# Substitutions in an antibody Fv modelled against a Planctomycetia EF-hand domain-containing protein

Target, an EF-hand domain-containing protein from Planctomycetia: MTTLAAPTTWVESIGALRLPSRSDRRLRELMDRNNEGRLSPDEREELESLVELSESMSLVRAEALRLLGRSPQ

Starting Fv, numbered sequentially along each chain: VH: QVQLVQSGAEVKKPGSSVKVSCKASGDNFITLVISWVRQAPGQGLEWMGGIKGYSGTPNYAPKFQDTVTITADKSTNTVYMEMRSLRSEDTAVYYCASWSFMGEPSLALYPWGQGTLVTVSS VL: QSALTQPASVSGSPGQSITISCTGTSSDVVGYGFVSWYQQHPGKAPKLMIFDDSKRPSGVSNRFSGSKSGNTASLTISGLQVEDEADYYCSSLIISELRYVFGGGTKLTVL

Computed backbone of the complex, before any changes:
């Protein structure tokens, strides 16, 4: 088992990661269009990319909070 | 808001395969991770594997890696679990259940499908 | 790598409080994991009662509470009612493997 030393403040910064507000707004807009059945093929690809990014950030954030002994928010 | 509806009960012979479906109703399939959980008669819950709605990328518990294939059809919001080389000990109720990184409840299995009984007997 | 251990059964009388424990054999399953609790009546699908260690989904009675201390999670049911008689499962998401683990289940009997 290999570990790396990192400053606590760096781990805390990872735990605070969020989508930028403009990306979050776009994601919500695309989800609404998807719910209404009005999503174009290009918009579907964009939606899938934003979902993948949101997942990646959520997993990284959750791991950082786990290391700090905190619950996800 | 999301509902999961599973295909009907199956009776199978040892050595055969079964494919159970789980259709998500509601509008957010792309944000879901669908898990499969089985429960043998009188036994507890056992996680088998899952699949991401947006990518169709599956993952499996080590015990099921060689006998289970999980797939998704994004056009119909349906996930399939196929189990091969069935044995009598595979007799169980098979549930699908979802979770999401982006909703509440987060990181927990909700909702659950109604379950599909698969009976493996001679 | 690690299992969740629950007592096989617990019992209580109507009106009492009971607690069901869920202990991981590794701290990265319970201590720093994200624990949820499920209630299952015979012949029914499991129902989510507690998520994120202690949060209740909408529609779940506040008689149900969850807590976690060290490597043990606990589900407490206060004001016990006959309809609380069911099987209860804890679970945790192992984030690094994107994998759920379940405890063996606890049968709650209301006498």
């Amino acid at each position: 088992m290999t570990t790396l030393a990192a400053p606590t403040t760096w781990v805390e910064s990872i735990g605070a990661l969020r989508l930028p507000s403009r990306s979050d707004r776009r994601l919500r807009e695309l989800m609404d269009r998807n719910n209404e059945g009005r999503l174009s093929p290009d918009e579907r690809e964009e939606l899938e990319s934003l979902v993948e990014l949101s997942e990646s950030m959520s997993l990284v954030r959750a791991e950082a909070l786990r290391l700090l002994g905190r619950s996800p928010q | 808001q999301v509902q999961l509806v599973q295909s009907g009960a199956e009776v199978k012979k040892p050595g055969s395969s079964v494919k159970v479906s789980c259709k998500a109703s509601g509008d957010n399939f792309i944000t879901l991770v669908i898990s499969w959980v089985r429960q043998a008669p009188g036994q507890g819950l056992e996680w088998m594997g899952g699949i991401k709605g947006y990518s169709g990328t599956p993952n499996y518990a080590p015990k099921f890696q060689d006998t289970v294939t999980i797939t998704a059809d994004k056009s119909t919001n349906t996930v399939y679990m196929e189990m091969r080389s069935l044995r009598s000990e595979d007799t169980a109720v098979y549930y699908c259940a979802s979770w999401s990184f982006m909703g509440e409840p987060s990181l927990a299995l909700y909702p659950w499908g109604q379950g599909t009984l698969v009976t493996v007997s001679s | 790598q690690s299992a969740l251990t629950q007592p096989a059964s617990v019992s209580g009388s109507p009106g009492q409080s009971i607690t069901i424990s869920c202990t991981g054999t590794s701290s990265d399953v319970v201590g720093y994991g994200f624990v949820s609790w499920y209630q299952q009546h015979p012949g029914k699908a499991p129902k989510l009662m507690i998520f994120d260690d202690s949060k209740r989904p909408s529609g779940v009675s506040n008689r149900f509470s969850g807590s976690k201390s060290g490597n043990t999670a606990s589900l407490t049911i206060s004001g016990l009612q006959v309809e609380d008689e069911a099987d209860y499962y804890c679970s945790s998401l192992i984030i690094s493997e994107l994998r759920y683990v379940f405890g063996g289940g606890t049968k709650l009997t209301v006498l």

Every structure and binding outcome here is a computed prediction, and none has been measured.

## Round 1

Heavy-chain Tyr54Glu is combined with light-chain Lys55Arg + Ile95Lys. Tyr54 lies against target Val51, Glu52 and Glu55, hydrogen-bonding to the last; Lys55 grazes target Pro72, and Ile95 rests on target Leu59.

The set is predicted to disfavor binding, so the starting design remains the incumbent. The complex is too uncertain to read new contacts from. A carboxylate among target glutamates and a charge beside a leucine are both plausible costs.

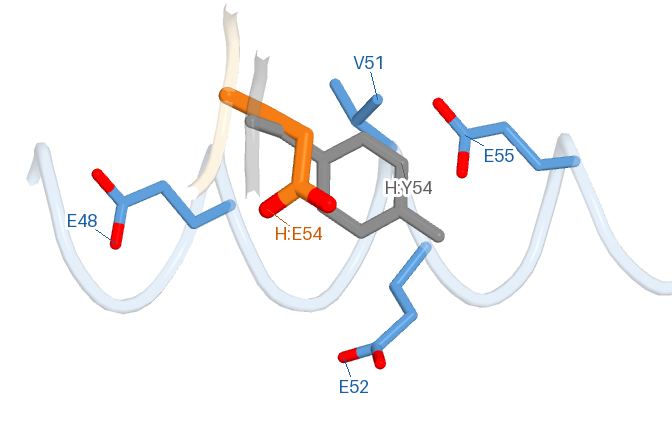
Heavy-chain Tyr54Glu, with the old side chain gray, the new one orange, and target Glu48, Val51, Glu52 and Glu55 blue. The close-ups each come from a single predicted structure, whose polar contacts are dashed; the discussion ignores those that don't recur across predictions.

## Round 2

Heavy-chain Asp27Thr + Lys52Glu accompanies light-chain Asp52Tyr. Asp27 contacts target Asn35, Lys52 forms a salt bridge with target Glu55, and Asp52 skims target Ser71 and Pro72.

Predicted binding resembles that of the incumbent, which stays. Thr27 loosens from Asn35 and the new glutamate faces the like charge of Glu55, while the tyrosine settles against Ser71 and Pro72. Its added packing may offset the lost salt bridge.

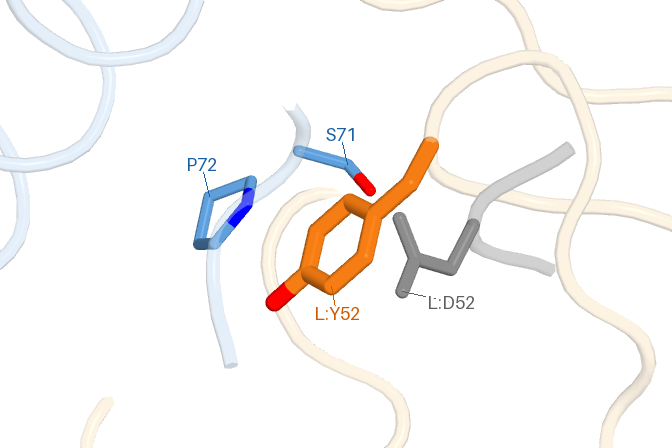
Light-chain Asp52Tyr beside target Ser71 and Pro72.

## Round 3

Light-chain Leu98Glu changes a CDR-L3 residue that rests on target Leu59.

Applied to the incumbent, it strongly favors predicted binding and is carried forward. Glu98 keeps the Leu59 contact but sits near target Glu55, a like charge, so its own contacts do not explain the gain. Adjustments elsewhere may contribute: light-chain Ile95 reaches target Glu63, heavy-chain Phe101 shifts from Leu59 to target Val51, and heavy-chain Asn28 hydrogen-bonds to the backbone of target Met31.

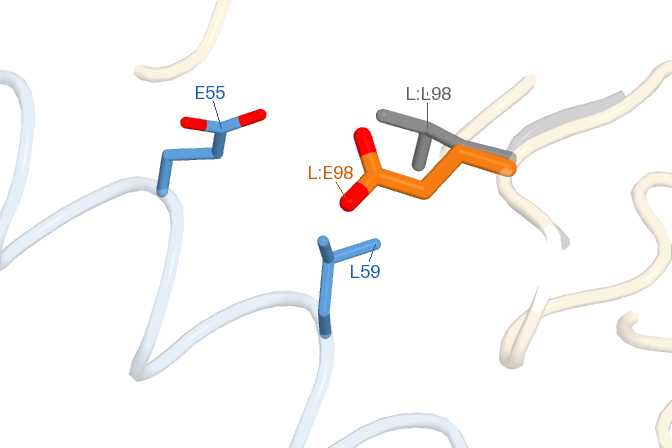
Light-chain Leu98Glu with target Glu55 and Leu59.

## Round 4

Heavy-chain Lys52His joins light-chain Gly31Glu + Tyr32Gln. Lys52 pairs with target Glu55, while both CDR-L1 residues only brush target Arg66.

The combination greatly weakens predicted binding and is dropped. No reliable arrangement of the complex emerges. Histidine is shorter than lysine and mostly uncharged, but losing the salt bridge was tolerated in round 2, so the light-chain substitutions may matter too.

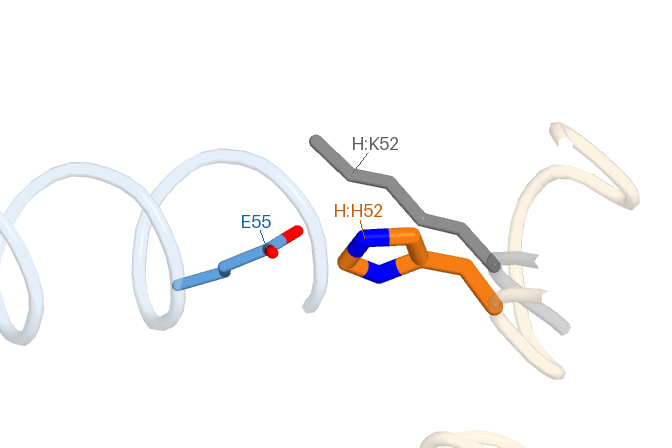
Heavy-chain Lys52His next to target Glu55.

## Round 5

The substitutions are light-chain Gly31Thr + Asp53Asn + Leu93Arg. Gly31 grazes target Arg66, Asp53 touches and hydrogen-bonds to target Ser71, and Leu93 skims target Leu59.

The modelled complex binds far less tightly than the incumbent, which is retained. Thr31 and Arg93 remain marginal contacts, and Asn53 lets go of Ser71. Light-chain Phe34 also loses target Pro72, and light-chain Glu98 loses Leu59, suggesting that the light chain seats differently.

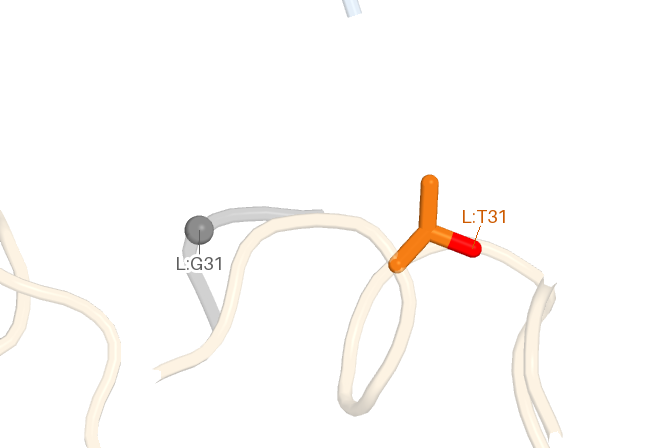
Light-chain Gly31Thr, with the old binder laid onto the new pose and no target residue near enough to draw.

## Round 6

Light-chain Val30Glu alters a CDR-L1 residue with no persistent target contact.

The substitution has a neutral influence on predicted binding and is not kept. Glu30 makes no lasting contact either, so its charge probably just faces solvent.

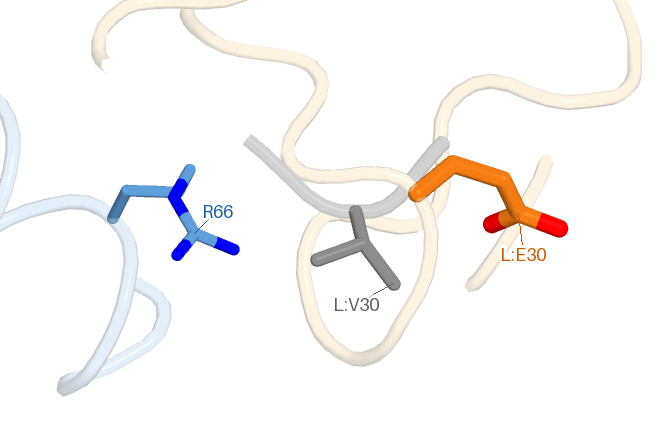
Light-chain Val30Glu and target Arg66.

## Round 7

Heavy-chain Trp99Arg is paired with light-chain Ser96Leu. Trp99, in CDR-H3, only brushes target Leu59, and Ser96, in CDR-L3, has no stable partner.

Predicted binding surpasses that of the incumbent, and both substitutions are adopted. Arg99 forms a salt bridge with target Glu55, while Leu96 lies against target Glu63. A cation suits this acidic stretch of helix, and leucine adds reach that serine lacks. Either or both could account for the gain.

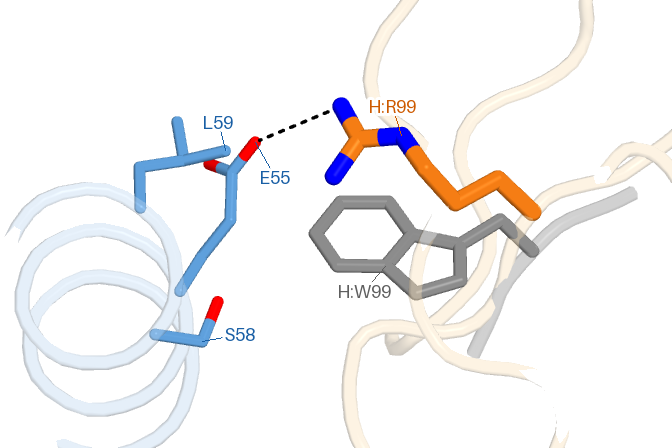
Heavy-chain Trp99Arg with target Glu55, Ser58 and Leu59.

## Round 8

Heavy-chain Gly53Ser + Gly103Gln comes with light-chain Tyr32Phe. Neither glycine holds a target contact, and Tyr32 grazes target Arg66.

Applied to the incumbent, the set favors predicted binding, and this variant takes its place. None of the new side chains gains a contact, so the effect is probably indirect, perhaps through loop shape. Heavy-chain Ile30, Val33 and Phe101 now reach target Met31, Glu55 and Leu27, respectively, although light-chain Asp53 loses its hydrogen bond to target Ser71.

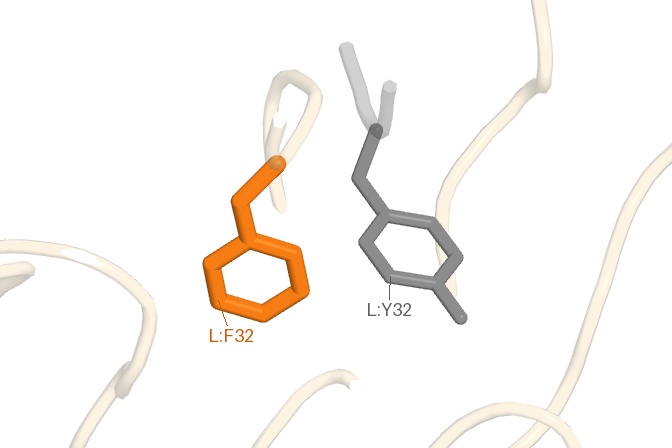
Light-chain Tyr32Phe, with no target residue close enough to show.

## Round 9

Heavy-chain Leu107Asn joins light-chain Val30Thr + Leu96Thr. Leu107 rests on target Ala62, Val30 skims target Met1 and Arg66, and Leu96 contacts target Glu63.

These substitutions weaken predicted binding and are discarded. Thr30 gains Met1 packing and a backbone hydrogen bond to Arg66, and Thr96 keeps Glu63, but Asn107 hardly reaches Ala62. The heavy-chain contacts gained in round 8 disappear. Trading leucines for small polar residues may cost more than the new contacts return.

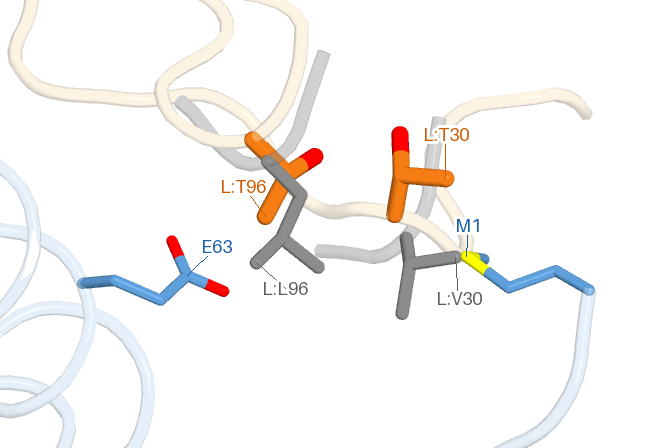
Light-chain Val30Thr + Leu96Thr with target Met1 and Glu63.

## Round 10

Heavy-chain Asp27Leu is combined with light-chain Phe34Asn. Asp27 touches target Asn35, while Phe34 sits among target Ala62, Leu65, Arg66, Ser71 and Pro72.

The complex is predicted to bind much less tightly than the incumbent, so neither is kept. Leu27 only grazes Asn35, and Asn34 loses the ring's contacts altogether. A small amide probably cannot fill this largely nonpolar site, where the target helix gives way to a loop.

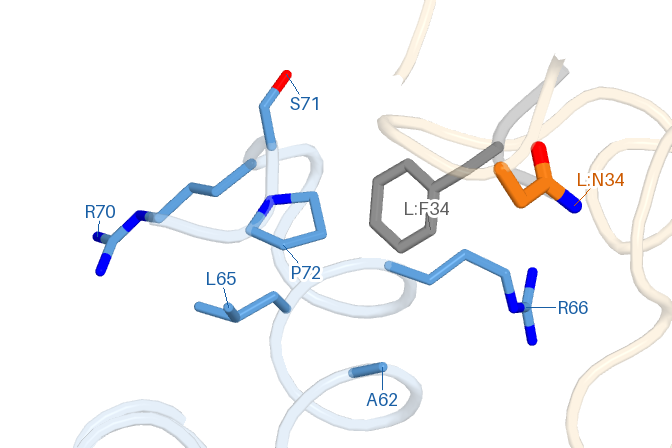
Light-chain Phe34Asn amid target Ala62, Leu65, Arg66, Arg70, Ser71 and Pro72.

## Round 11

Heavy-chain Arg99Phe accompanies light-chain Asp52Leu. Arg99 forms a salt bridge with target Glu55, and Asp52 lies against target Pro72.

The pair disfavors binding in the model, and the incumbent stands. Leu52 preserves the Pro72 contact, but Phe99 finds no partner, and heavy-chain Lys52 also loses its salt bridge to Glu55. Leaving that glutamate without either cation is the likely cost.

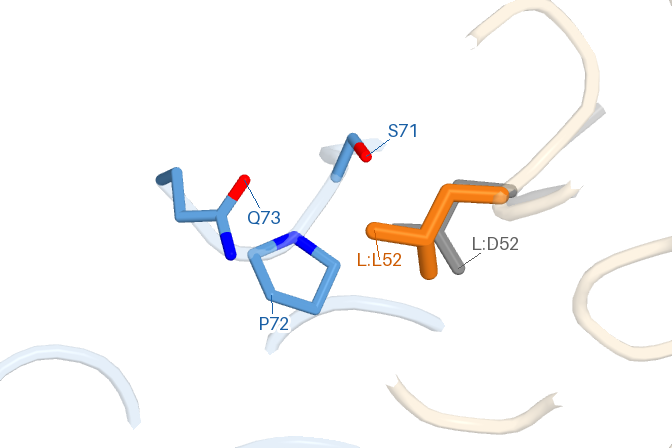
Light-chain Asp52Leu near target Ser71, Pro72 and Gln73.

## Round 12

The substitutions are light-chain Gly31Ser + Phe34Arg + Ile95Phe. Gly31 brushes target Arg66, Phe34 fills the site between target Ala62 and Pro72, and Ile95 contacts target Leu59, Ala62 and Glu63.

Predicted binding falls far behind that of the incumbent, which remains. Ser31 is out of contact, Arg34 retains only Pro72, and Phe95 exchanges Ala62 for target Val60. As in round 10, lost aromatic packing is a likely cause, and a cation is also a poor match for nearby Arg66.

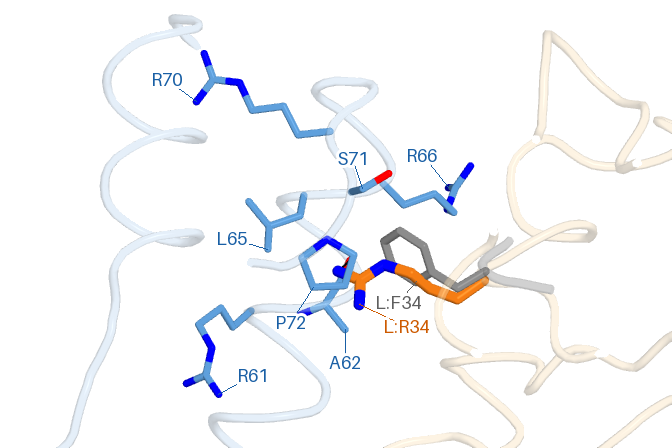
Light-chain Phe34Arg with target Arg61, Ala62, Leu65, Arg66, Arg70, Ser71 and Pro72.

## Round 13

Heavy-chain Tyr54Asp joins light-chain Val30Ile + Ile95Leu. Tyr54 covers target Val51, Glu52 and Glu55; Val30 skims target Met1 and Arg66; Ile95 spans target Leu59, Ala62 and Glu63.

Applied to the incumbent, the set strongly disfavors predicted binding and is dropped. Ile30 gains firmer contact with Met1, but Leu95 loses Leu59. Asp54 keeps Val51, gives up the Glu55 hydrogen bond and brings its charge close to Glu52. Repulsion and lost ring packing would also fit round 1.

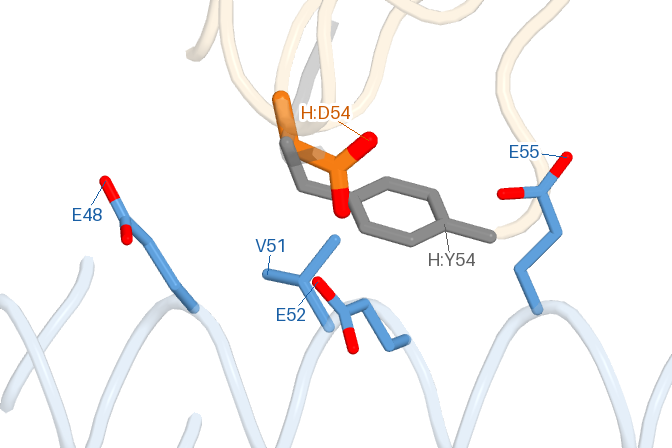
Heavy-chain Tyr54Asp facing target Glu48, Val51, Glu52 and Glu55.

## Round 14

Heavy-chain Asp27Ala comes with light-chain Gly33Phe + Asp52Asn. Asp27 contacts target Asn35, Gly33 grazes target Arg66, and Asp52 touches target Pro72.

The combination weakens predicted binding and is not adopted. Phe33 lies against Arg66 and target Gly69, and Asn52 keeps Pro72. However, Ala27 loosens from Asn35, and heavy-chain Asn28, Ile30 and Thr31 each lose a contact. A weaker CDR-H1 grip may outweigh the added ring.

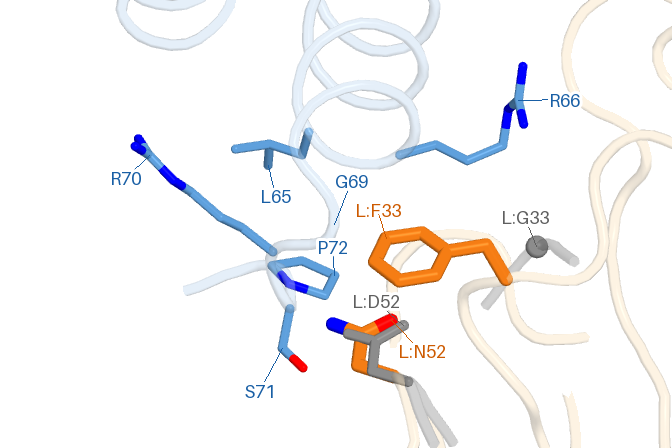
Light-chain Gly33Phe + Asp52Asn with target Leu65, Arg66, Gly69, Arg70, Ser71 and Pro72.

## Round 15

Heavy-chain Val33Gly + Tyr54Asn changes two residues that touch target Glu55, with Tyr54 also covering target Val51 and Glu52.

The modelled complex binds less tightly than the incumbent, which stays. Gly33 makes no contact, and Asn54 turns to Val51 and target Glu48, hydrogen-bonding to the latter's backbone. Heavy-chain Lys52 and Arg99 both lose their Glu55 salt bridges, suggesting that the surrounding packing helps align those charges.

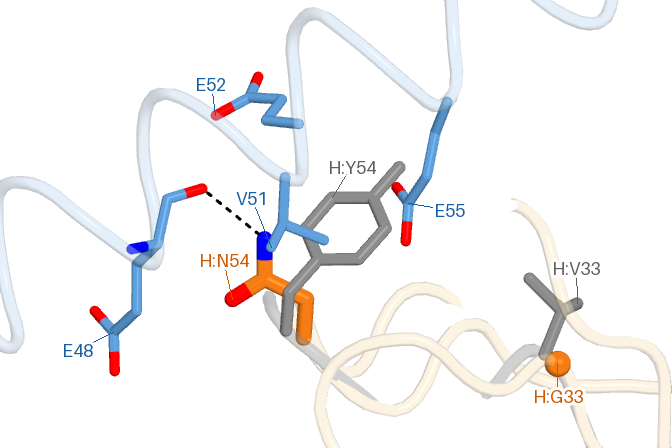
Heavy-chain Val33Gly + Tyr54Asn with target Glu48, Val51, Glu52 and Glu55.

## Round 16

Heavy-chain Leu107Phe is paired with light-chain Leu96Ser. Leu107 rests on target Ala62, and Leu96 on target Glu63.

The pair is predicted to disfavor binding and is discarded. Phe107 spreads across target Ser58, Leu59 and Ala62, but Ser96 cannot reach Glu63, and the heavy-chain contacts gained in round 8 again disappear. The larger ring may displace its neighbors, or the shorter serine may be responsible.

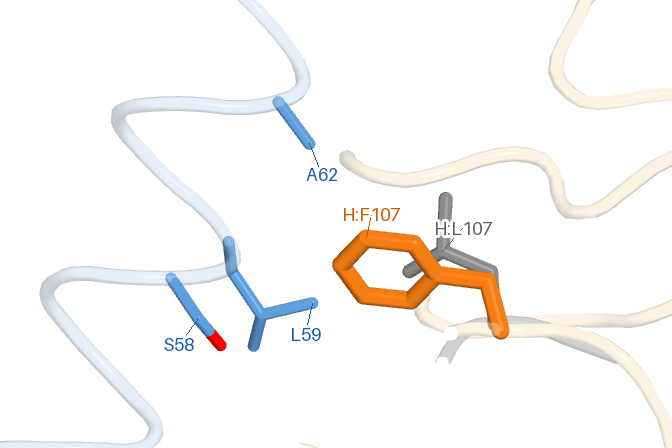
Heavy-chain Leu107Phe beside target Ser58, Leu59 and Ala62.

## Round 17

Heavy-chain Arg99Trp joins light-chain Val30Glu + Glu98Leu. Arg99 pairs with target Glu55, Val30 brushes target Met1 and Arg66, and Glu98 touches target Leu59 near Glu55.

Predicted binding trails that of the incumbent by a wide margin, and the set is dropped. Trp99 has no lasting contact, heavy-chain Lys52 loses its salt bridge, Glu30 stays peripheral, and Leu98 keeps Leu59. Since Val30Glu alone was neutral earlier, the reversions at 99 and 98 are the likelier causes.

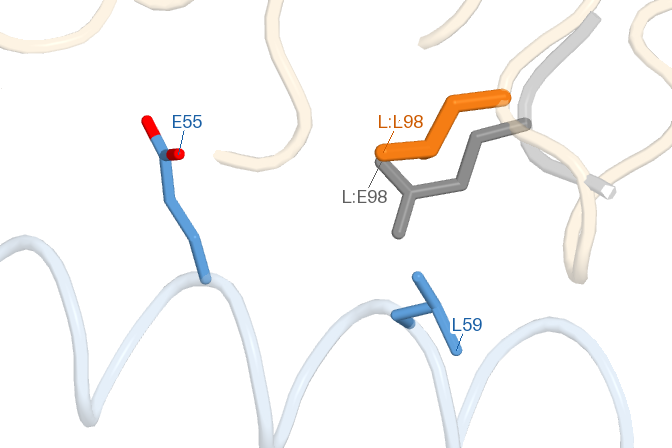
Light-chain Glu98Leu with target Glu55 and Leu59.

## The final design and what the target wants

The best design is the round 8 variant, with a confidently modelled interface and predicted binding far better than at the start. It carries heavy-chain Gly53Ser + Trp99Arg + Gly103Gln and light-chain Tyr32Phe + Ser96Leu + Leu98Glu.

Final sequence: VH: QVQLVQSGAEVKKPGSSVKVSCKASGDNFITLVISWVRQAPGQGLEWMGGIKSYSGTPNYAPKFQDTVTITADKSTNTVYMEMRSLRSEDTAVYYCASRSFMQEPSLALYPWGQGTLVTVSS VL: QSALTQPASVSGSPGQSITISCTGTSSDVVGFGFVSWYQQHPGKAPKLMIFDDSKRPSGVSNRFSGSKSGNTASLTISGLQVEDEADYYCSSLIILEERYVFGGGTKLTVL

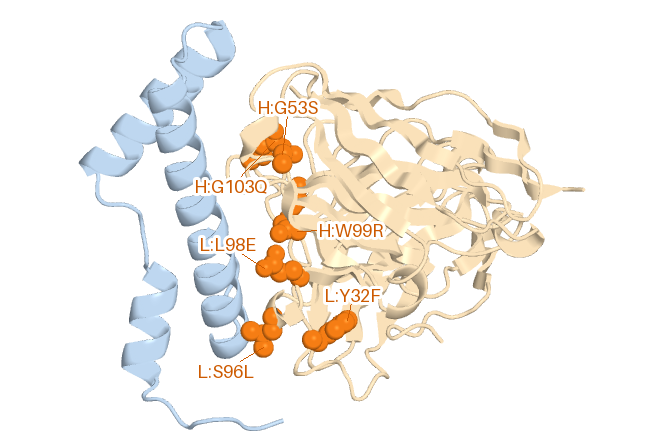
The whole final complex, with the target pale blue, the binder pale orange and side chains that differ from the start as orange spheres.

The predictions favor cations and aromatic packing along the target's acidic helix. Heavy-chain Arg99 and Lys52 pair with target Glu55, while heavy-chain Tyr54 packs there and supplies a hydrogen bond. Heavy-chain Lys74 pairs with target Glu48, and heavy-chain Ile30 and Phe101 cover nonpolar surface around target Leu27, Met31, Leu47 and Val51, though these three binder positions were never varied.

Farther along the target, the models favor an aromatic at light-chain 34, between target Ala62 and Pro72, and aliphatic side chains at light-chain 95 and 96 and heavy-chain 107, around target Leu59, Ala62 and Glu63. They also favor glutamate over leucine at light-chain 98, the only gain isolated to one substitution, though its cause is unclear.

The predictions argue against acidic or small polar residues at heavy-chain 54, aromatics at heavy-chain 99, and polar or charged residues at light-chain 34, with the caveat that each was tried alongside other substitutions. Extra contacts at the rim do not appear to repay losses at these central positions.